Residue replacements in a nanobody designed against a DUF3151 protein

The target is a DUF3151 domain-containing protein from an unclassified Streptomyces.

Target sequence: MAIHQNLLGDVPPTHLPEEPEPRELLASGTPATEVAAKFPASSLPWALLADESFEAGDPVASYAYARTGYHRGLDALRRNGWKGHGPVPWEHEPNRGFLRALHALARAAQAIGETEEYERCSDFLRDSSPTAAQTLG

Starting nanobody, numbered sequentially like the target: QVQLQESGGGLVQAGGSLRLSCAASGSIPRIHGRGWYRQAPGKLRELVAAINYVGIIVYADSVKGRFTISRDNAKNTVYLQMNSLKAEDTAVYYCNARERNKRKKEDYWGQGTQVTVSS

Predicted complex (target, then binder):
Amino acid sequence: MAIHQNLLGDVPPTHLPEEPEPRELLASGTPATEVAAKFPASSLPWALLADESFEAGDPVASYAYARTGYHRGLDALRRNGWKGHGPVPWEHEPNRGFLRALHALARAAQAIGETEEYERCSDFLRDSSPTAAQTLG
Amino acid sequence: QVQLQESGGGLVQAGGSLRLSCAASGSIPRIHGRGWYRQAPGKLRELVAAINYVGIIVYADSVKGRFTISRDNAKNTVYLQMNSLKAEDTAVYYCNARERNKRKKEDYWGQGTQVTVSS
Repeated sequence: MAIHQNLLGDVPPTHLPEEPEPRELLASGTPATEVAAKFPASSLPWALLADESFEAGDPVASYAYARTGYHRGLDALRRNGWKGHGPVPWEHEPNRGFLRALHALARAAQAIGETEEYERCSDFLRDSSPTAAQTLG
Repeated sequence: QVQLQESGGGLVQAGGSLRLSCAASGSIPRIHGRGWYRQAPGKLRELVAAINYVGIIVYADSVKGRFTISRDNAKNTVYLQMNSLKAEDTAVYYCNARERNKRKKEDYWGQGTQVTVSS
């Protein structure tokens, strides 16, 4: 009898629904600022704005964009059965907007010296998706 | 100005493969997206695949699982690997680059390369 038998329950993964129009617009080159305005509840365009601002040397703007995408992603996760913890797999493409925003938030928090938030977000990313932590890190 | 040069088209048997390349040259400020479009005779030009600057990809439903878009940023080149080709894939294939910034909204197009899939 294996020690990890049925007495050790696993938290089921959360799979966000498809967002085909924001994804298609972004993939084909529509600026993230336009897509964020059209689909403000989608995490992905906010995550890209955070990336752009960070690369431009503006970690405070990056923090603000990342925070927006992160909270939009939390709202979507809760509507889709997430209970405050458990897997959010990177392998599920619709989850990637949240995971990108969470990574960007950790990165911006570190850059501005918010060490506790950097550590919290980094742990949260790793706990949600080890694949995302490895791919984005 | 950005110039795009397609290559890799040709005649191929059904079930075969081709790899298209699109090299970008010239004044390249900031390209937000790269893509492949195709136009068959008597039809409208349609998107085949696109990739943006952070690697987000979209495919037309008709090519999913058979075609793969990729890029080489060092060479400013985008590729389209086309596997399991069908007669309905016959078209002129155009590469596209999109510049979208505060001052410019520009689409750049190549001259096109013919892909012909024989039965």

All structures and effects on binding described here come from a prediction model, not from laboratory measurements.

The first variant combines Gly33→Gln in the nanobody's CDR1 with Arg100→Phe in CDR3. Gly33 grazes target Gly29, and Arg100 rests against target Pro31. The pair ranks far lower than the starting design, which remains the template. The model cannot place the variant with confidence, so neither replacement can be singled out.

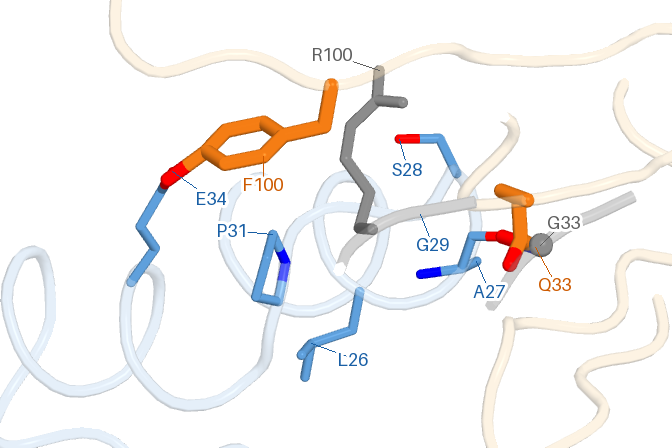
Gly33→Gln and Arg100→Phe near target Gly29 and Pro31, with old side chains in gray, new ones in orange and target residues in blue. Only one of the repeated predictions is pictured each time, with dashes for its possible hydrogen bonds; a bond that most other predictions lack is treated as absent in the text.

Asn52→Glu alters a CDR2 residue that packs against target Leu26 and Ala27 and hydrogen-bonds to the backbone of both. This is a much poorer predicted binder, with no reliable pose. Glutamate is longer, and its carboxylate cannot donate a hydrogen bond, so it probably sits badly against backbone carbonyls.

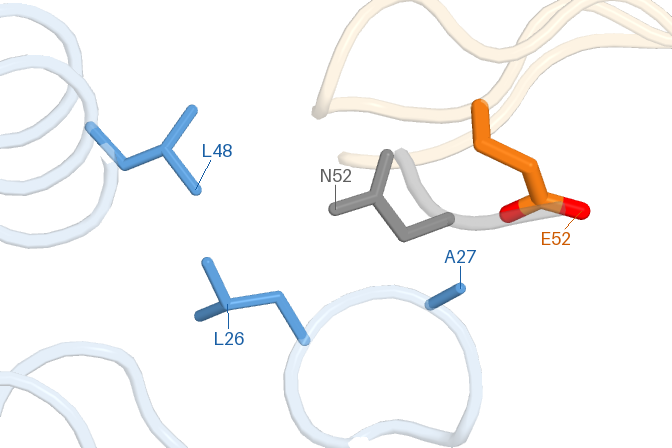
Asn52→Glu beside target Leu26, Ala27 and Leu48.

Gly33→Leu comes with Ile56→Trp, replacing the glycine near target Gly29 and a CDR2 isoleucine that lies on target Ala27, Leu44 and Leu48. The variant ranks about level with the template and is not kept. Leu33 finds no lasting contact, while Trp56 spreads over target Leu44, Ala47, Leu48, Asp51 and Arg100 and hydrogen-bonds to Asp51. The nanobody shifts and its Asn52 loses target Leu26, so the new contacts may merely pay for the old.

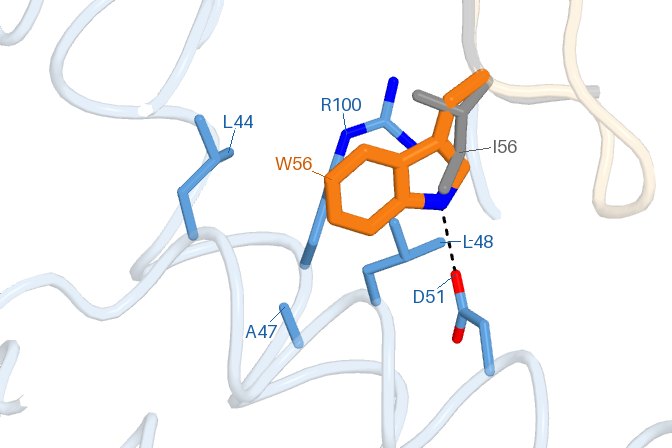
Ile56→Trp among target Leu44, Leu48 and Asp51, with the old binder laid onto the new pose.

Arg98→Ser shortens a CDR3 residue that packs on target Ser28 and hydrogen-bonds to its backbone. Predicted binding is essentially unchanged, and the template stays. Serine keeps the hydrogen bond, suggesting that arginine is dispensable here. Nearby, nanobody Lys105 trades its salt bridge with target Glu34 for contacts with Ser28 and Gly29, and nanobody Arg100 pairs with target Glu52.

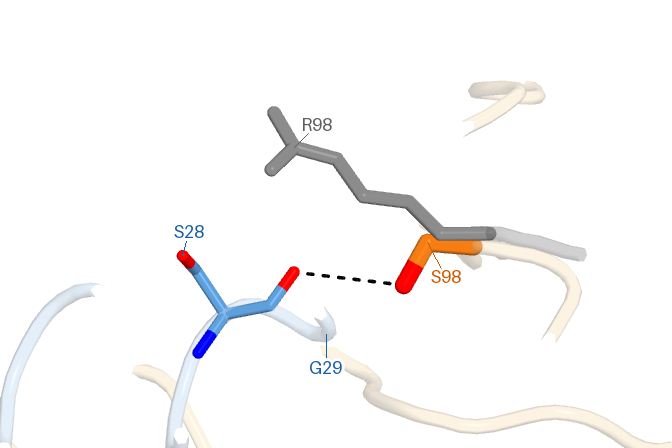
Arg98→Ser next to target Ser28 and Gly29.

His32→Tyr and Arg98→Lys change a CDR1 histidine that just brushes target Gly29 and the arginine on target Ser28. Together they are expected to help, and this variant becomes the template. Both new side chains pack on Gly29, and Tyr32 hydrogen-bonds to the backbone of target Leu26. The pose shifts, loosening nanobody Ala50 and Asn52 while nanobody Arg30 gains a salt bridge with target Glu55. Better coverage of the exposed glycine may contribute, but the credit cannot be divided.

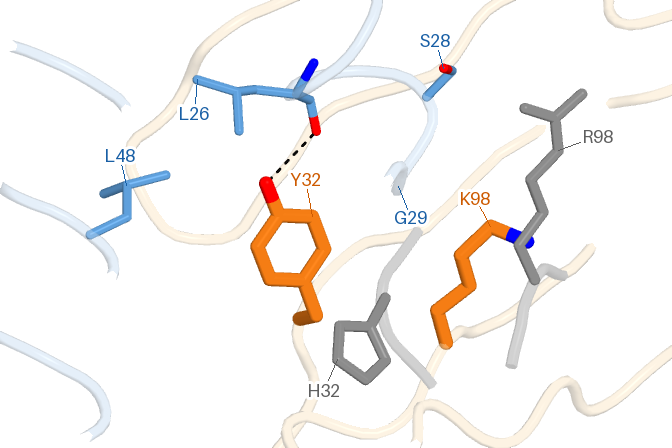
His32→Tyr and Arg98→Lys around target Leu26, Ser28 and Gly29.

Arg34→Thr affects a CDR1 position with no persistent target contact. It scores level with the template and is set aside. Threonine does not engage the target either, which probably explains the indifference.

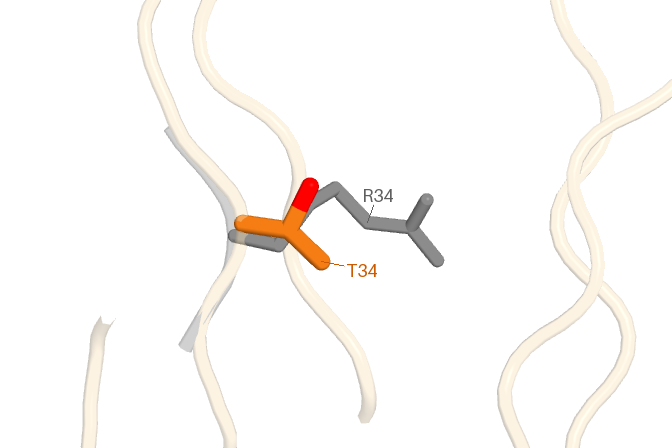
Arg34→Thr, with no target residue close enough to draw.

Lys102→Phe, in CDR3, also replaces a residue without a stable contact. The result is a large predicted loss and an uncertain pose, which the contacts do not explain. Losing a positive charge near acidic target residues, or disturbing the loop, might be responsible.

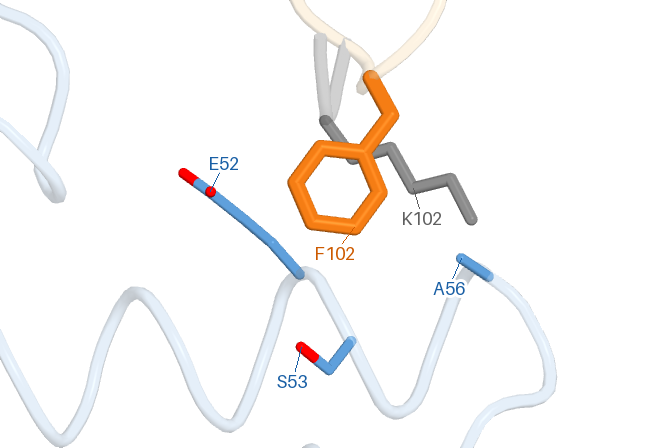
Lys102→Phe near target Glu52, Ser53 and Ala56, with the variant laid onto the earlier design's pose.

Ile56→Tyr replaces the isoleucine that now packs against target Arg23, Ala27 and Leu44. The variant scores far below the template and has no dependable placement. A rigid ring may fit poorly where the branched side chain sits. Size alone is not the explanation, since tryptophan is tolerated in the earlier double variant, although in a shifted pose.

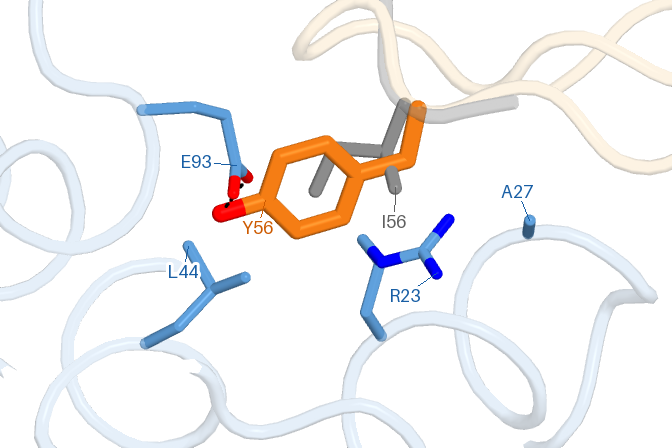
Ile56→Tyr facing target Arg23, Ala27 and Leu44.

Ala50→Leu and Asn52→Met enlarge two CDR2 residues, the first lightly touching target Ala27 and Ser28 and the second packed on Ala27. They are expected to hurt badly, and no convincing complex emerges. Crowding is plausible so close to the target helix, though either replacement could be the cause.

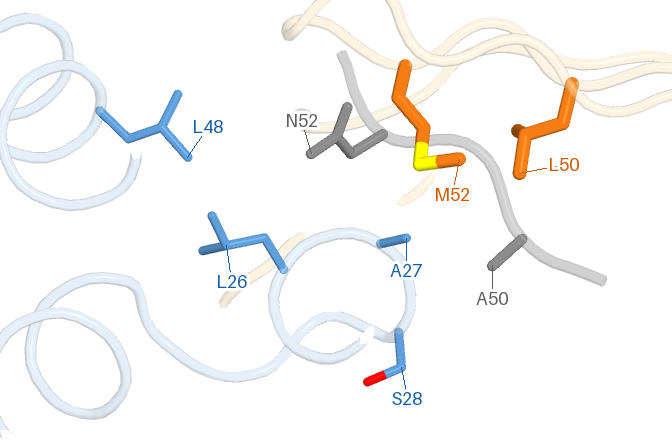
Ala50→Leu and Asn52→Met opposite target Leu26, Ala27 and Ser28.

Tyr32→Met is paired with Ile57→Leu. The tyrosine touches target Gly29 and bonds to the Leu26 backbone, while Ile57, in CDR2, uses its own backbone to hydrogen-bond with target Arg23. This variant ranks lower than the template. Leu57 keeps its bond, as a main-chain interaction should, and Met32 still covers Gly29 but has no hydroxyl to offer Leu26. That missing bond is the likelier cause, although it is not tested alone.

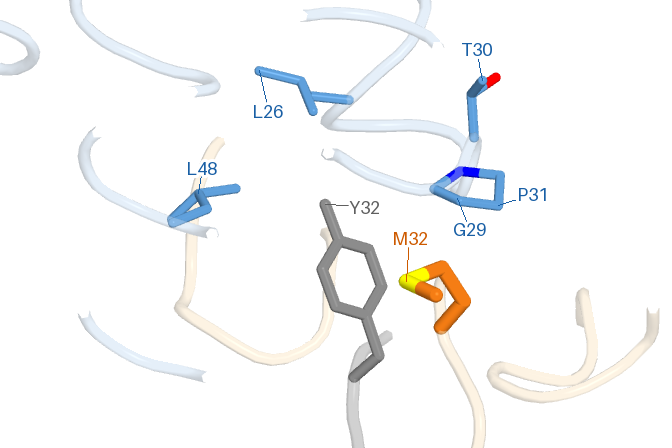
Tyr32→Met near target Leu26, Gly29 and Pro31.

Arg30→Tyr and Lys98→Arg replace the CDR1 partner of target Glu55 and the lysine on target Gly29. The outcome is a predicted loss, so the template stands. Arg98 keeps the Gly29 contact, but Tyr30 makes no consistent one, and nanobody Val54 stops packing on target Arg100. Losing this packing and the salt bridge may outweigh the new contacts of nanobody Tyr32 with target Thr30, Pro31 and Ala32.

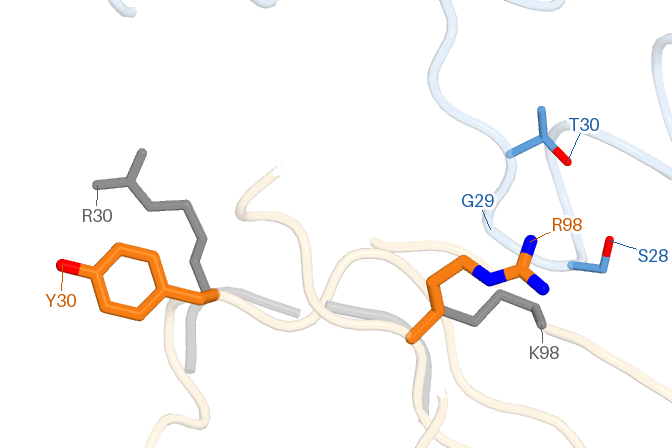
Arg30→Tyr and Lys98→Arg with target Ser28, Gly29 and Thr30, the old binder laid onto the new pose.

Tyr32→Asn and Ile56→Asn put small amides in place of the ring at target Leu26 and Gly29 and the isoleucine at target Arg23, Ala27 and Leu44. The variant is a far poorer predicted binder, and its position on the target is unresolved. Both replacements remove nonpolar surface, which presumably weakens packing.

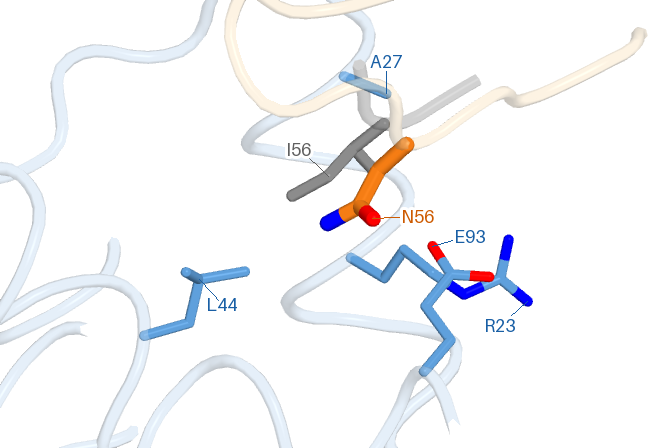
Ile56→Asn by target Arg23, Ala27 and Leu44.

Ile56→Asn appears again with Arg30→Asn, altering the same packing residue and the arginine paired with target Glu55. This combination ranks far below the template, again without a trustworthy pose. Suspicion falls on the shared Asn56, a polar group facing a largely hydrophobic patch, though each variant carries a second change.

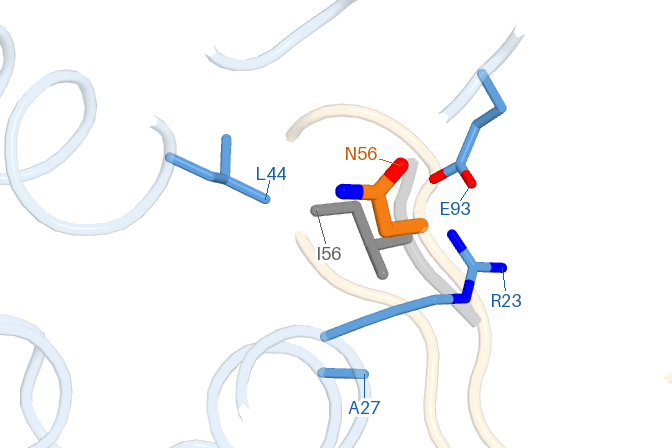
Ile56→Asn with target Arg23, Ala27 and Leu44, the variant laid onto the earlier design's pose.

Val54→Ala in CDR2 accompanies Arg100→Thr in CDR3. Val54 packs on target Leu48 and Arg100 and bonds to the latter through its backbone, while the nanobody's own Arg100 now forms a salt bridge with target Glu55. The pair scores above the template and takes its place. Ala54 retains the Leu48 contact and the backbone bond, Thr100 makes no regular contact, and nanobody Arg30 also lets go of Glu55, so those salt bridges appear expendable. Nanobody Tyr32 gains contacts with target Pro31, Ala32 and Glu52, hinting that the smaller side chains let the loops settle differently.

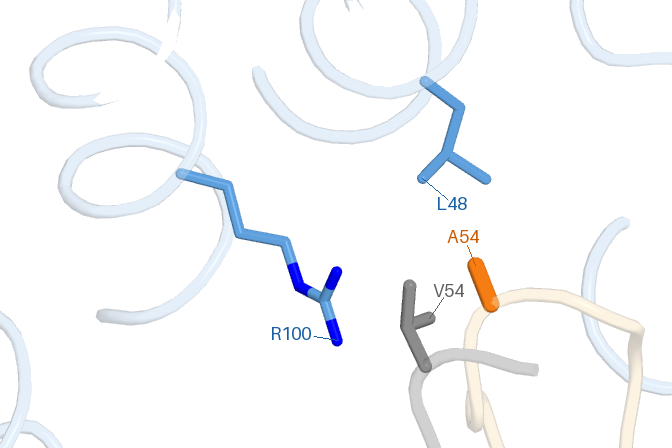
Val54→Ala beside target Leu48 and Arg100.

Gly33→Ser adds a small side chain at a nanobody position that currently has no steady contact. It brings a predicted gain and is carried forward. Ser33 hydrogen-bonds to the backbone of target Ala27, although nanobody Tyr32 loses its bond to target Glu52. Serine seems well sized to reach the backbone at the end of this helix, which the leucine tried earlier does not engage.

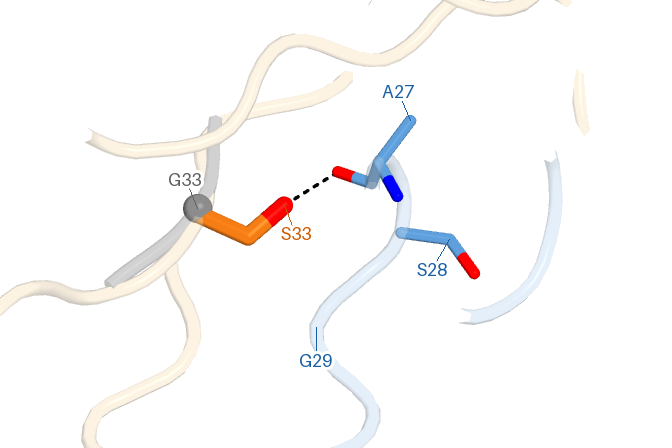
Gly33→Ser near target Ala27, Ser28 and Gly29.

Val58→Ala trims a CDR2 residue lying against target Glu24 and Ala27. The variant ranks higher and becomes the template. Ala58 touches only Glu24, so added contact cannot be the reason. Perhaps the smaller residue lets the strand lie more comfortably along the helix.

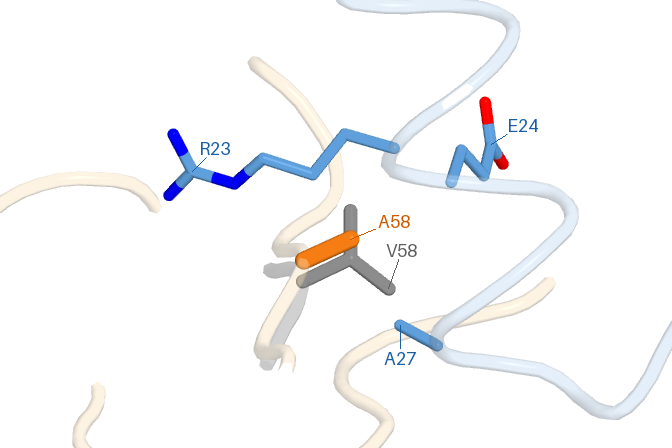
Val58→Ala against target Arg23, Glu24 and Ala27.

Glu106→Tyr changes a CDR3 residue that has no sustained contact with the target. It makes no appreciable predicted difference and is not adopted. The tyrosine also stays off the target, although neighbouring Lys105 picks up packing against target Pro31.

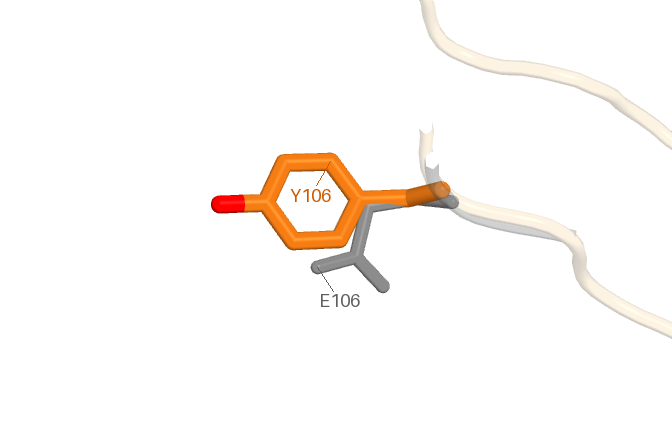
Glu106→Tyr, with no target residue near enough to show.

The best design overall carries His32→Tyr, Gly33→Ser, Val54→Ala, Val58→Ala, Arg98→Lys and Arg100→Thr. It is a far better predicted binder than the starting nanobody, and its interface is modelled with confidence.

Final sequence: QVQLQESGGGLVQAGGSLRLSCAASGSIPRIYSRGWYRQAPGKLRELVAAINYAGIIAYADSVKGRFTISRDNAKNTVYLQMNSLKAEDTAVYYCNAKETNKRKKEDYWGQGTQVTVSS

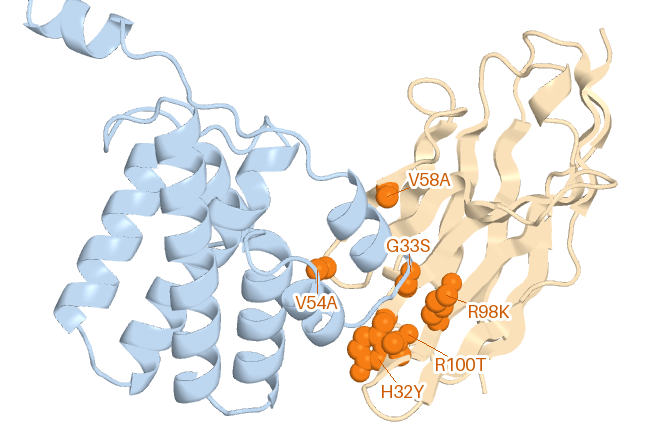
The final complex, with the target in pale blue, the nanobody in pale orange and side chains that differ from the start as orange spheres.

The predictions favor a close fit along the target helix from Arg23 to Ser28, supplied mostly by CDR2. Short polar side chains suit its backbone, with nanobody Asn52 bonding to Leu26 and Ser33 to Ala27. Nanobody Ile56 provides branched, nonpolar packing against target Arg23, Ala27 and Leu44. Alanine serves at nanobody positions 50, 54 and 58, and the main chain at 54 and 57 bonds to target Arg100 and Arg23, respectively.

Around this core, nanobody Tyr53 hydrogen-bonds to target Glu52, Lys105 pairs with target Glu34, and framework Leu47 rests on target Glu24, though none of these three is varied. Tyrosine is preferred at nanobody position 32, on evidence from paired replacements only, and it is not among the final model's main contacts.

In the nanobody, the predictions argue against glutamate at 52, tyrosine at 56, phenylalanine at 102, enlarging 50 and 52 together, and probably asparagine at 56. They favor small, well-placed side chains at the helix over added bulk or salt bridges to target Glu55.